# Designing a minibinder against a SET domain protein

The target was a SET domain-containing protein from Verrucomicrobiae, possibly a single domain of a longer chain. Its binding site spanned several strands, neighbouring loops and parts of helices.

Target sequence: MSASRAKEEPLYLVRNSPIHGRGLYARKFIEKDTWIVQYVGEKVDKDESDRRANALLESSKDTGGAKVYMFILNDEWDIDGDVDWNDARLANHSCDPNVEAQTWEEKEIWFVALRDIQPGEELTFNYGFDLEHWEEHPCQCGTKRCIGYIAAEEYWPTLKRKIAGKKAAKTRKRKMASSATALAQAGE

Starting 65-residue minibinder: MSFEEVFRVIREKLSDDDEIEDIEEVDPNYYVIRYRDRRGRFRTLIIIEDEDGKIHVVRLPQMRR

Every structure was computed, and every effect rests on a prediction model's rating of the interface rather than on measurement. Each mutant carried swaps in the binder and was compared with the template, the best design up to that point.

## The C-terminal tail

The first mutant was Q62F/M63P. Binder Gln62 had made a backbone hydrogen bond with target Ile72, and Met63 one with Tyr127 while packing among aromatic rings. The pair was predicted to be severely damaging. No reliable pose emerged; proline, which lacks a backbone NH, may have disrupted the pairing.

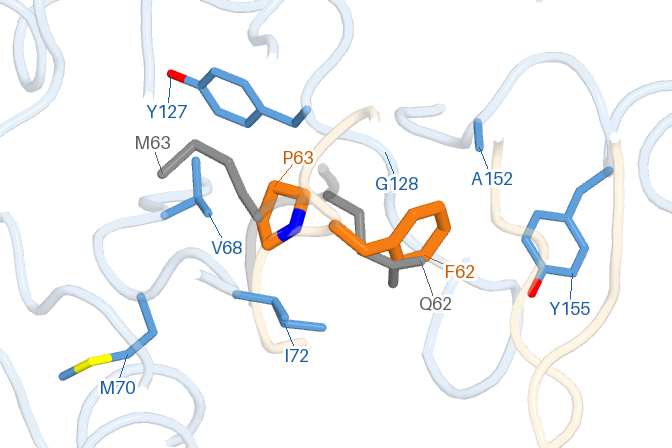
Q62F/M63P near target Ile72 and Tyr127, with old side chains gray, new ones orange and target residues blue. These views use one predicted model apiece and draw its polar contacts as dashes; a bond that most other predictions lack is treated as absent in the text.

In R64K/R65Q, the outgoing arginines had formed salt bridges, Arg64 with target Asp50 and Asp78, and Arg65 with Asp130 and Glu132. This mutant was expected to be a much stronger binder and became the template. Lys64 kept its bridges and added packing on Ser49 and Ala53, while Gln65 hydrogen-bonded to Asp130 and the backbone of His133. Both may have fitted more snugly, but their contributions were not separated.

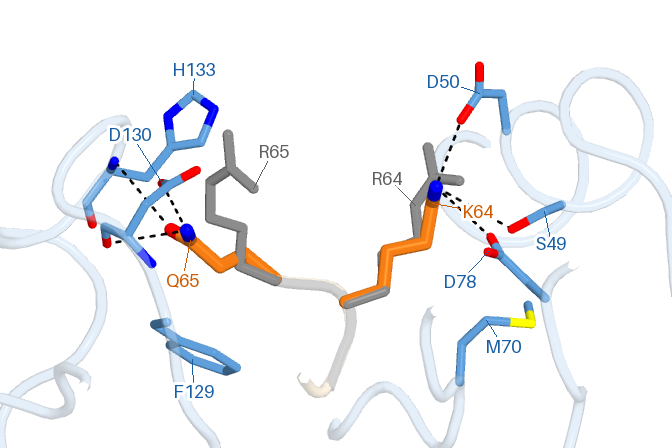
R64K/R65Q with target Asp50, Asp78, Asp130 and His133.

## The binder's strands

I46L altered a third-strand residue with no consistent target contact. The mutant was a poorer predicted binder and was dropped. Leucine only grazed target Gln102, so contacts did not explain the loss.

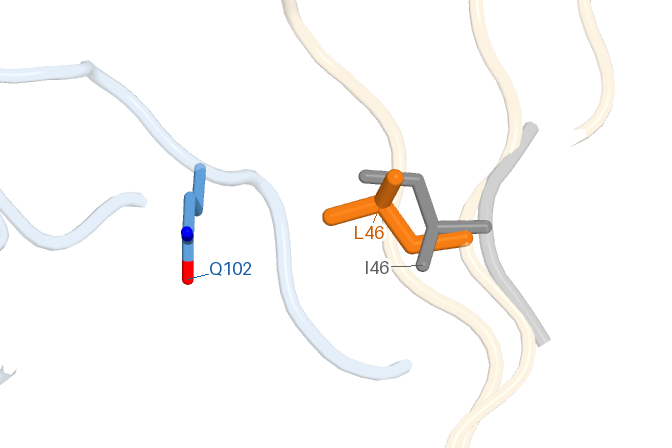
I46L beside target Gln102.

R59F replaced a fourth-strand arginine that paired through its backbone with target Thr103 and formed a salt bridge with Glu106. The swap was predicted to boost binding and joined the template. Phe59 kept the pairing and lay against Glu106, suggesting that a flat ring covering the glutamate's carbon chain served better than a charge.

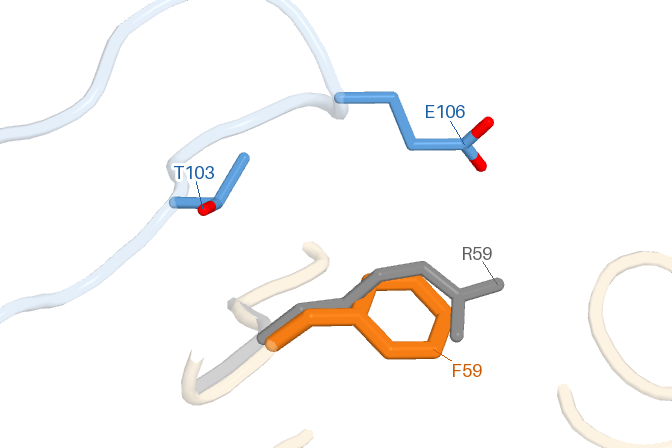
R59F with target Thr103 and Glu106.

## The tail and the third strand

K64P/Q65M removed the lysine bridging target Asp50 and Asp78 and the glutamine hydrogen-bonded to Asp130. It was predicted to bind far more weakly. Pro64 packed on Met70, Phe71 and Ile72, but lost the bridges and the backbone bond to Met70, while Met65 retained only Phe129. Greasy contacts apparently could not replace polar ones.

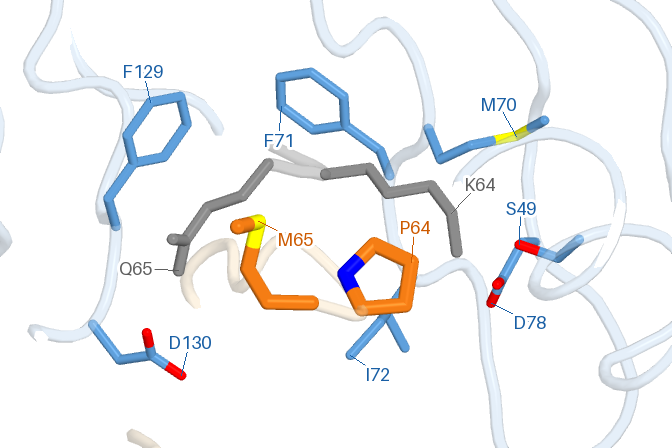
K64P/Q65M near target Met70, Asp78 and Asp130, with the old binder laid onto the new pose.

F42V/M63W changed Phe42, which rested on target Glu154 and Tyr155, and Met63, which nestled among Tyr69, Phe71, Phe125 and Tyr127. A much weaker binder was expected. Val42 kept the same partners and Trp63 reached more, yet neighbouring tail residues lost contacts. The bulky indole may have displaced the tail, though valine could have shared the blame.

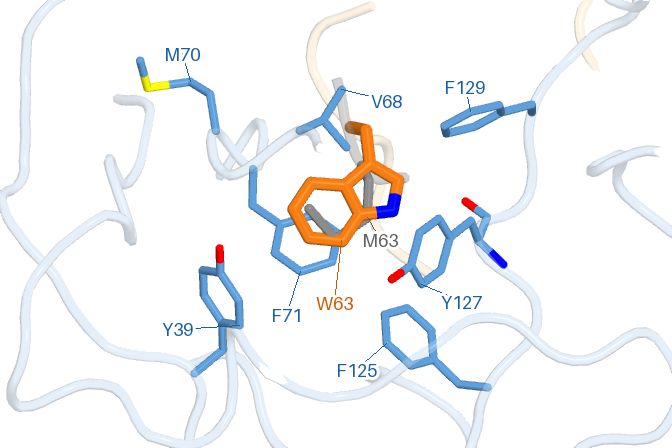
M63W among target Tyr39, Phe71, Phe125 and Tyr127.

I46L was then tried on the template bearing Phe59, where Ile46 still had no lasting target contact. It was predicted to diminish binding sharply. Leucine brushed target Glu100 and Gln102, and binder Val57 lost a hydrogen bond to Glu105, perhaps reflecting a shift in the binder's sheet.

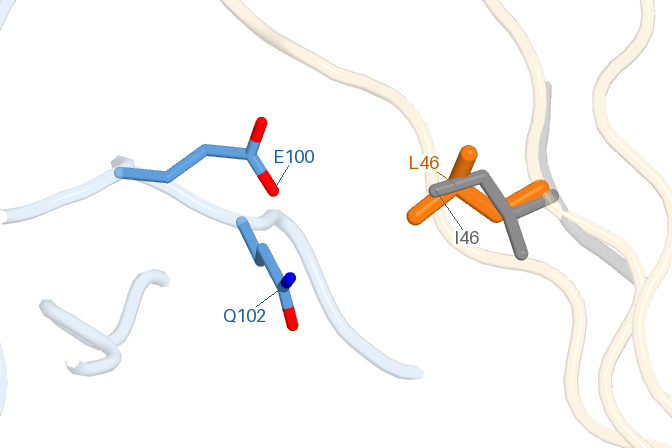
I46L beside target Glu100 and Gln102.

M63F/Q65T replaced the methionine in the target's aromatic pocket and the glutamine touching Phe129, Asp130 and His137. This was a far poorer predicted binder. Phe63 touched more residues but lost the backbone bond to Tyr127, and Thr65 held only Phe129. Either loss could have outweighed the extra packing.

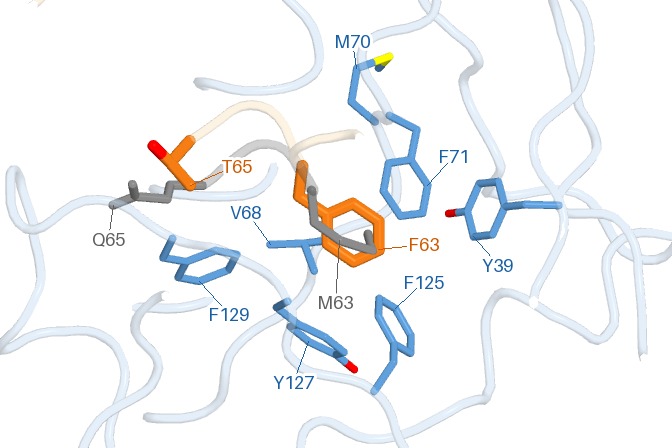
M63F/Q65T with target Phe71, Phe125, Tyr127 and Phe129.

R41Y/M63V paired another swap of the pocket methionine with one at Arg41, which only skimmed target Ile72, Asp130 and Tyr155. Binding was predicted to be much weaker. Tyr41 packed on Asp130, but Val63 touched only Phe71 and was probably too short for the pocket. The arginine's removal may also have mattered.

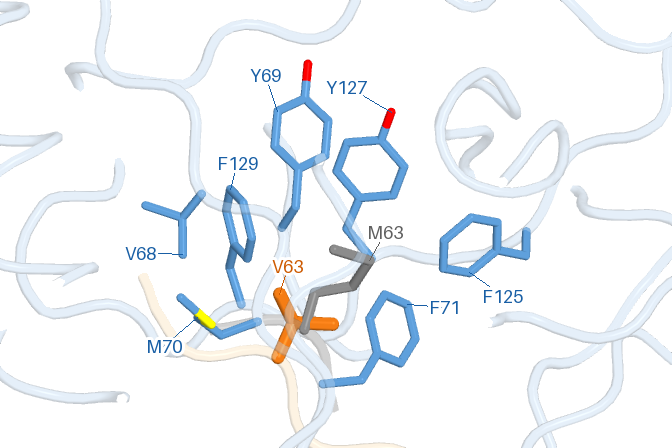
M63V with target Tyr69, Phe71, Phe125 and Tyr127.

In P61A/K64E, the proline had packed on target Phe71, Ala101, Gln102 and Ile109, and the lysine had bridged Asp50 and Asp78. The combination was predicted to be highly damaging. Ala61 gained a backbone bond to Ala101 but lost Gln102 and Ile109. Glu64 put a negative charge beside the aspartates, making repulsion a likely contributor.

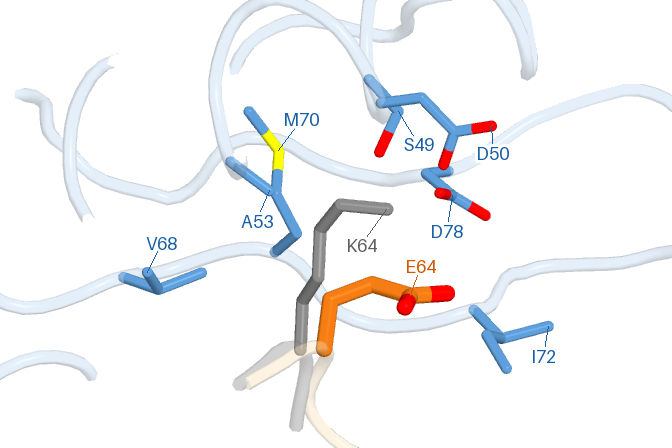
K64E near target Asp50, Met70 and Asp78.

R41A/F42W altered the lightly engaged Arg41 and its neighbour on target Glu154 and Tyr155. The mutant was expected to be a far weaker binder. Trp42 preserved those contacts and Ala41 just reached Tyr155, while binder Val57 lost a bond to Glu105. These small changes offered no clear explanation.

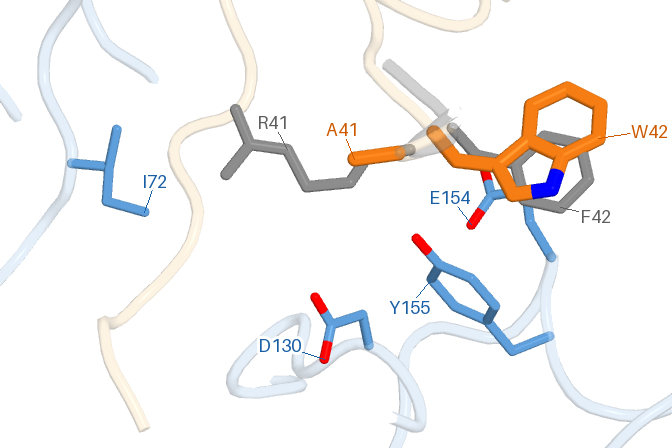
R41A/F42W with target Asp130, Glu154 and Tyr155.

## The fourth strand and the tail

F59M exchanged the ring lying on target Glu106 for a flexible chain. It was predicted to bind more weakly. Met59 still paired with Thr103 but no longer packed on Glu106, supporting the idea that the ring's surface was useful.

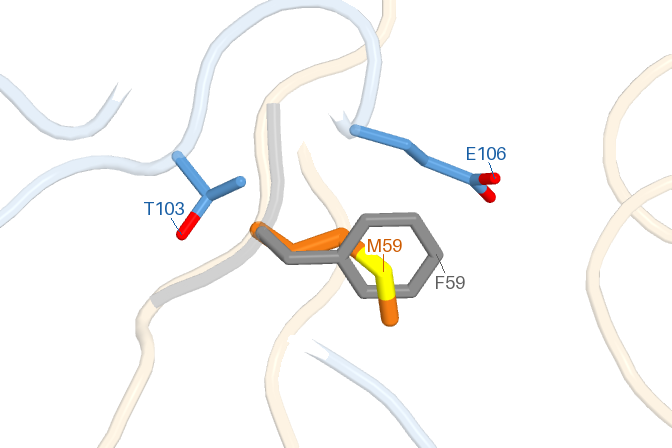
F59M with target Thr103 and Glu106.

K64G removed the side chain that touched target Ser49 and Ala53 and bridged Asp50 and Asp78. On its own, this swap was predicted to diminish binding greatly. Only the backbone bond to Met70 survived, and binder Pro61 and Gln65 also lost contacts, so the lysine probably anchored the tail.

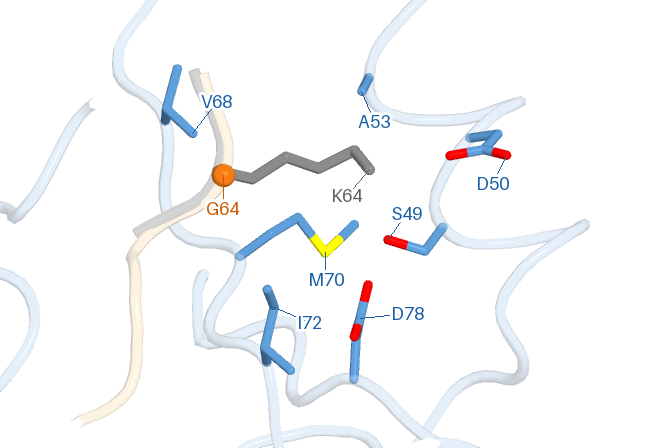
K64G near target Ser49, Asp50, Met70 and Asp78.

## Around binder positions 41 and 62

R41W/I48T changed Arg41, at the fringe of target Asp130, and Ile48, which packed on Trp104. The result was a much poorer predicted binder. With no dependable pose, the loss could not be traced to either swap.

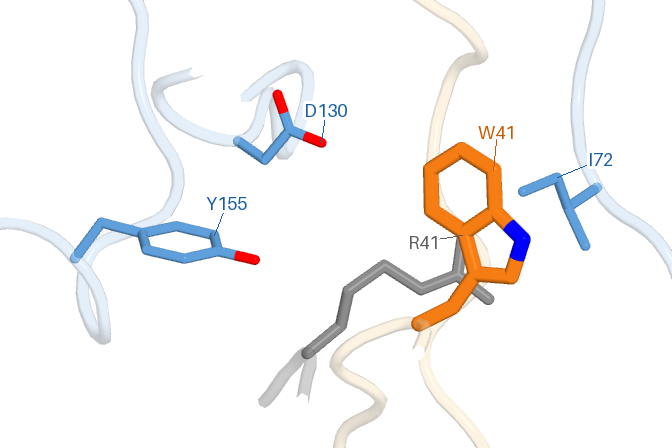
R41W near target Ile72, Asp130 and Tyr155.

R38M/R41Q replaced Arg38, a loop residue without regular target contact, along with the loosely touching Arg41. The pair was predicted to be very damaging. The model could not place this binder confidently; lost attraction to the acidic site was one possible cause.

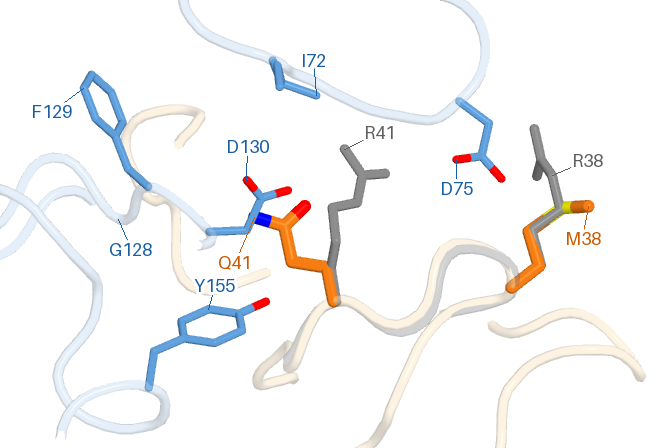
R38M/R41Q near target Asp75, Asp130 and Tyr155, with the mutant laid onto the earlier design's pose.

Q62M/K64I replaced the glutamine packed on target Ile72 and Gly128 and the lysine between the aspartates. It was predicted to bind far more weakly. The backbone bonds to Ile72 and Met70 remained, but Met62 lost its packing and Ile64 could form no salt bridges, which plausibly loosened the tail.

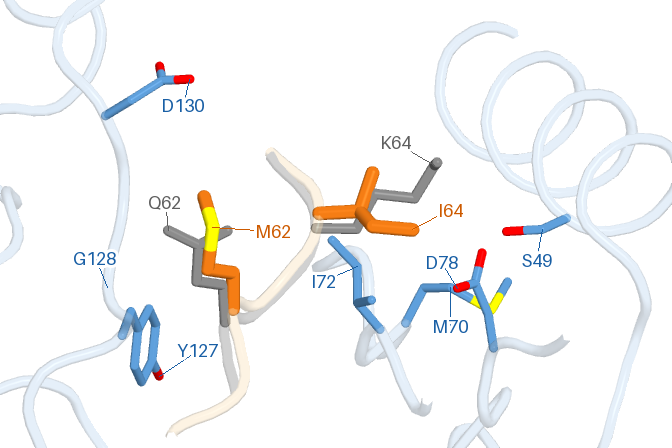
Q62M/K64I with target Met70, Ile72, Asp78 and Gly128.

R41Q came next by itself, removing the arginine's glancing contacts with target Ile72, Asp130 and Tyr155. A much weaker binder was expected. Again no trustworthy pose appeared. Arg41 therefore mattered more than its contacts implied, possibly through its charge near Asp130.

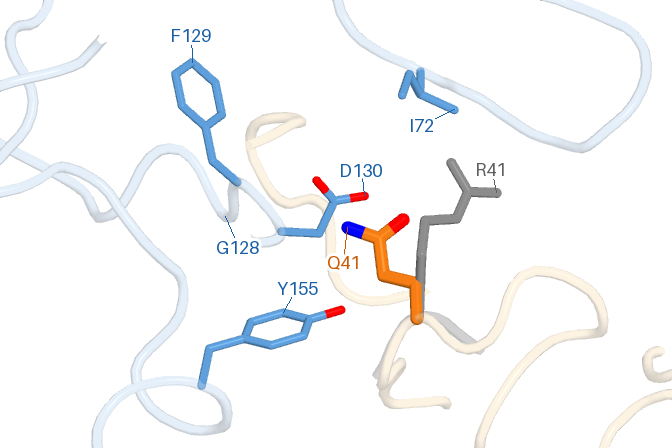
R41Q near target Ile72, Asp130 and Tyr155, with the mutant laid onto the earlier design's pose.

Y30K/Q62Y changed Tyr30, a second-strand residue with no stable target contact, and Gln62, which lay on target Ile72 and Gly128. The pair was predicted to be advantageous and was kept. Lys30 stayed off the interface and Tyr62 retained the glutamine's partners. Binder Arg41 gained a salt bridge to Asp130 and a hydrogen bond to the Gly128 backbone, although Lys64 lost packing on Asp50. The ring may have helped position Arg41, but neither swap was tested alone.

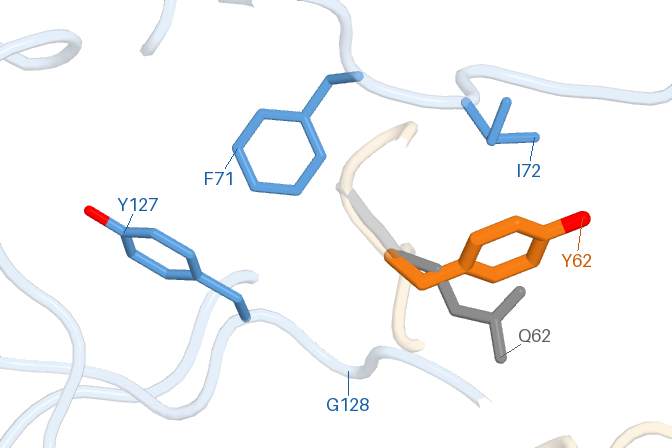
Q62Y with target Phe71, Ile72, Tyr127 and Gly128.

## What the target wants from a binder

The best design carried Y30K/R59F/Q62Y/R64K/R65Q. It had a confidently modelled interface and was predicted to bind far more tightly than the starting design.

Final sequence: MSFEEVFRVIREKLSDDDEIEDIEEVDPNKYVIRYRDRRGRFRTLIIIEDEDGKIHVVFLPYMKQ

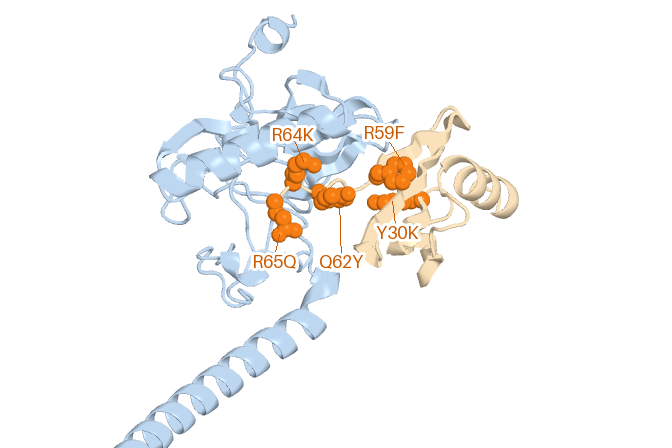
The final complex, with the target pale blue, the binder pale orange and side chains differing from the start as orange spheres.

The predictions favored a strand and tail held by backbone hydrogen bonds, from binder positions 57 and 59 to target Glu105 and Thr103, and from 62, 63 and 64 to Ile72, Tyr127 and Met70. Along this stretch they favored an aromatic ring at 59, a flexible methionine at 63 for the aromatic pocket, lysine at 64 for Asp50 and Asp78, and glutamine at 65 for Asp130. Pro61 and Tyr62 completed the packing. On the third strand, they favored arginine at 41 and isoleucine at 46, with Phe42 and Ile48 retained against target Tyr155 and Trp104.

They argued against removing Arg41, making position 64 neutral or acidic, and placing leucine at 46. Proline, valine and aromatic rings at 63 also appeared only in much poorer predicted binders, though always alongside another swap. Touching more of the target did not reliably improve predicted binding.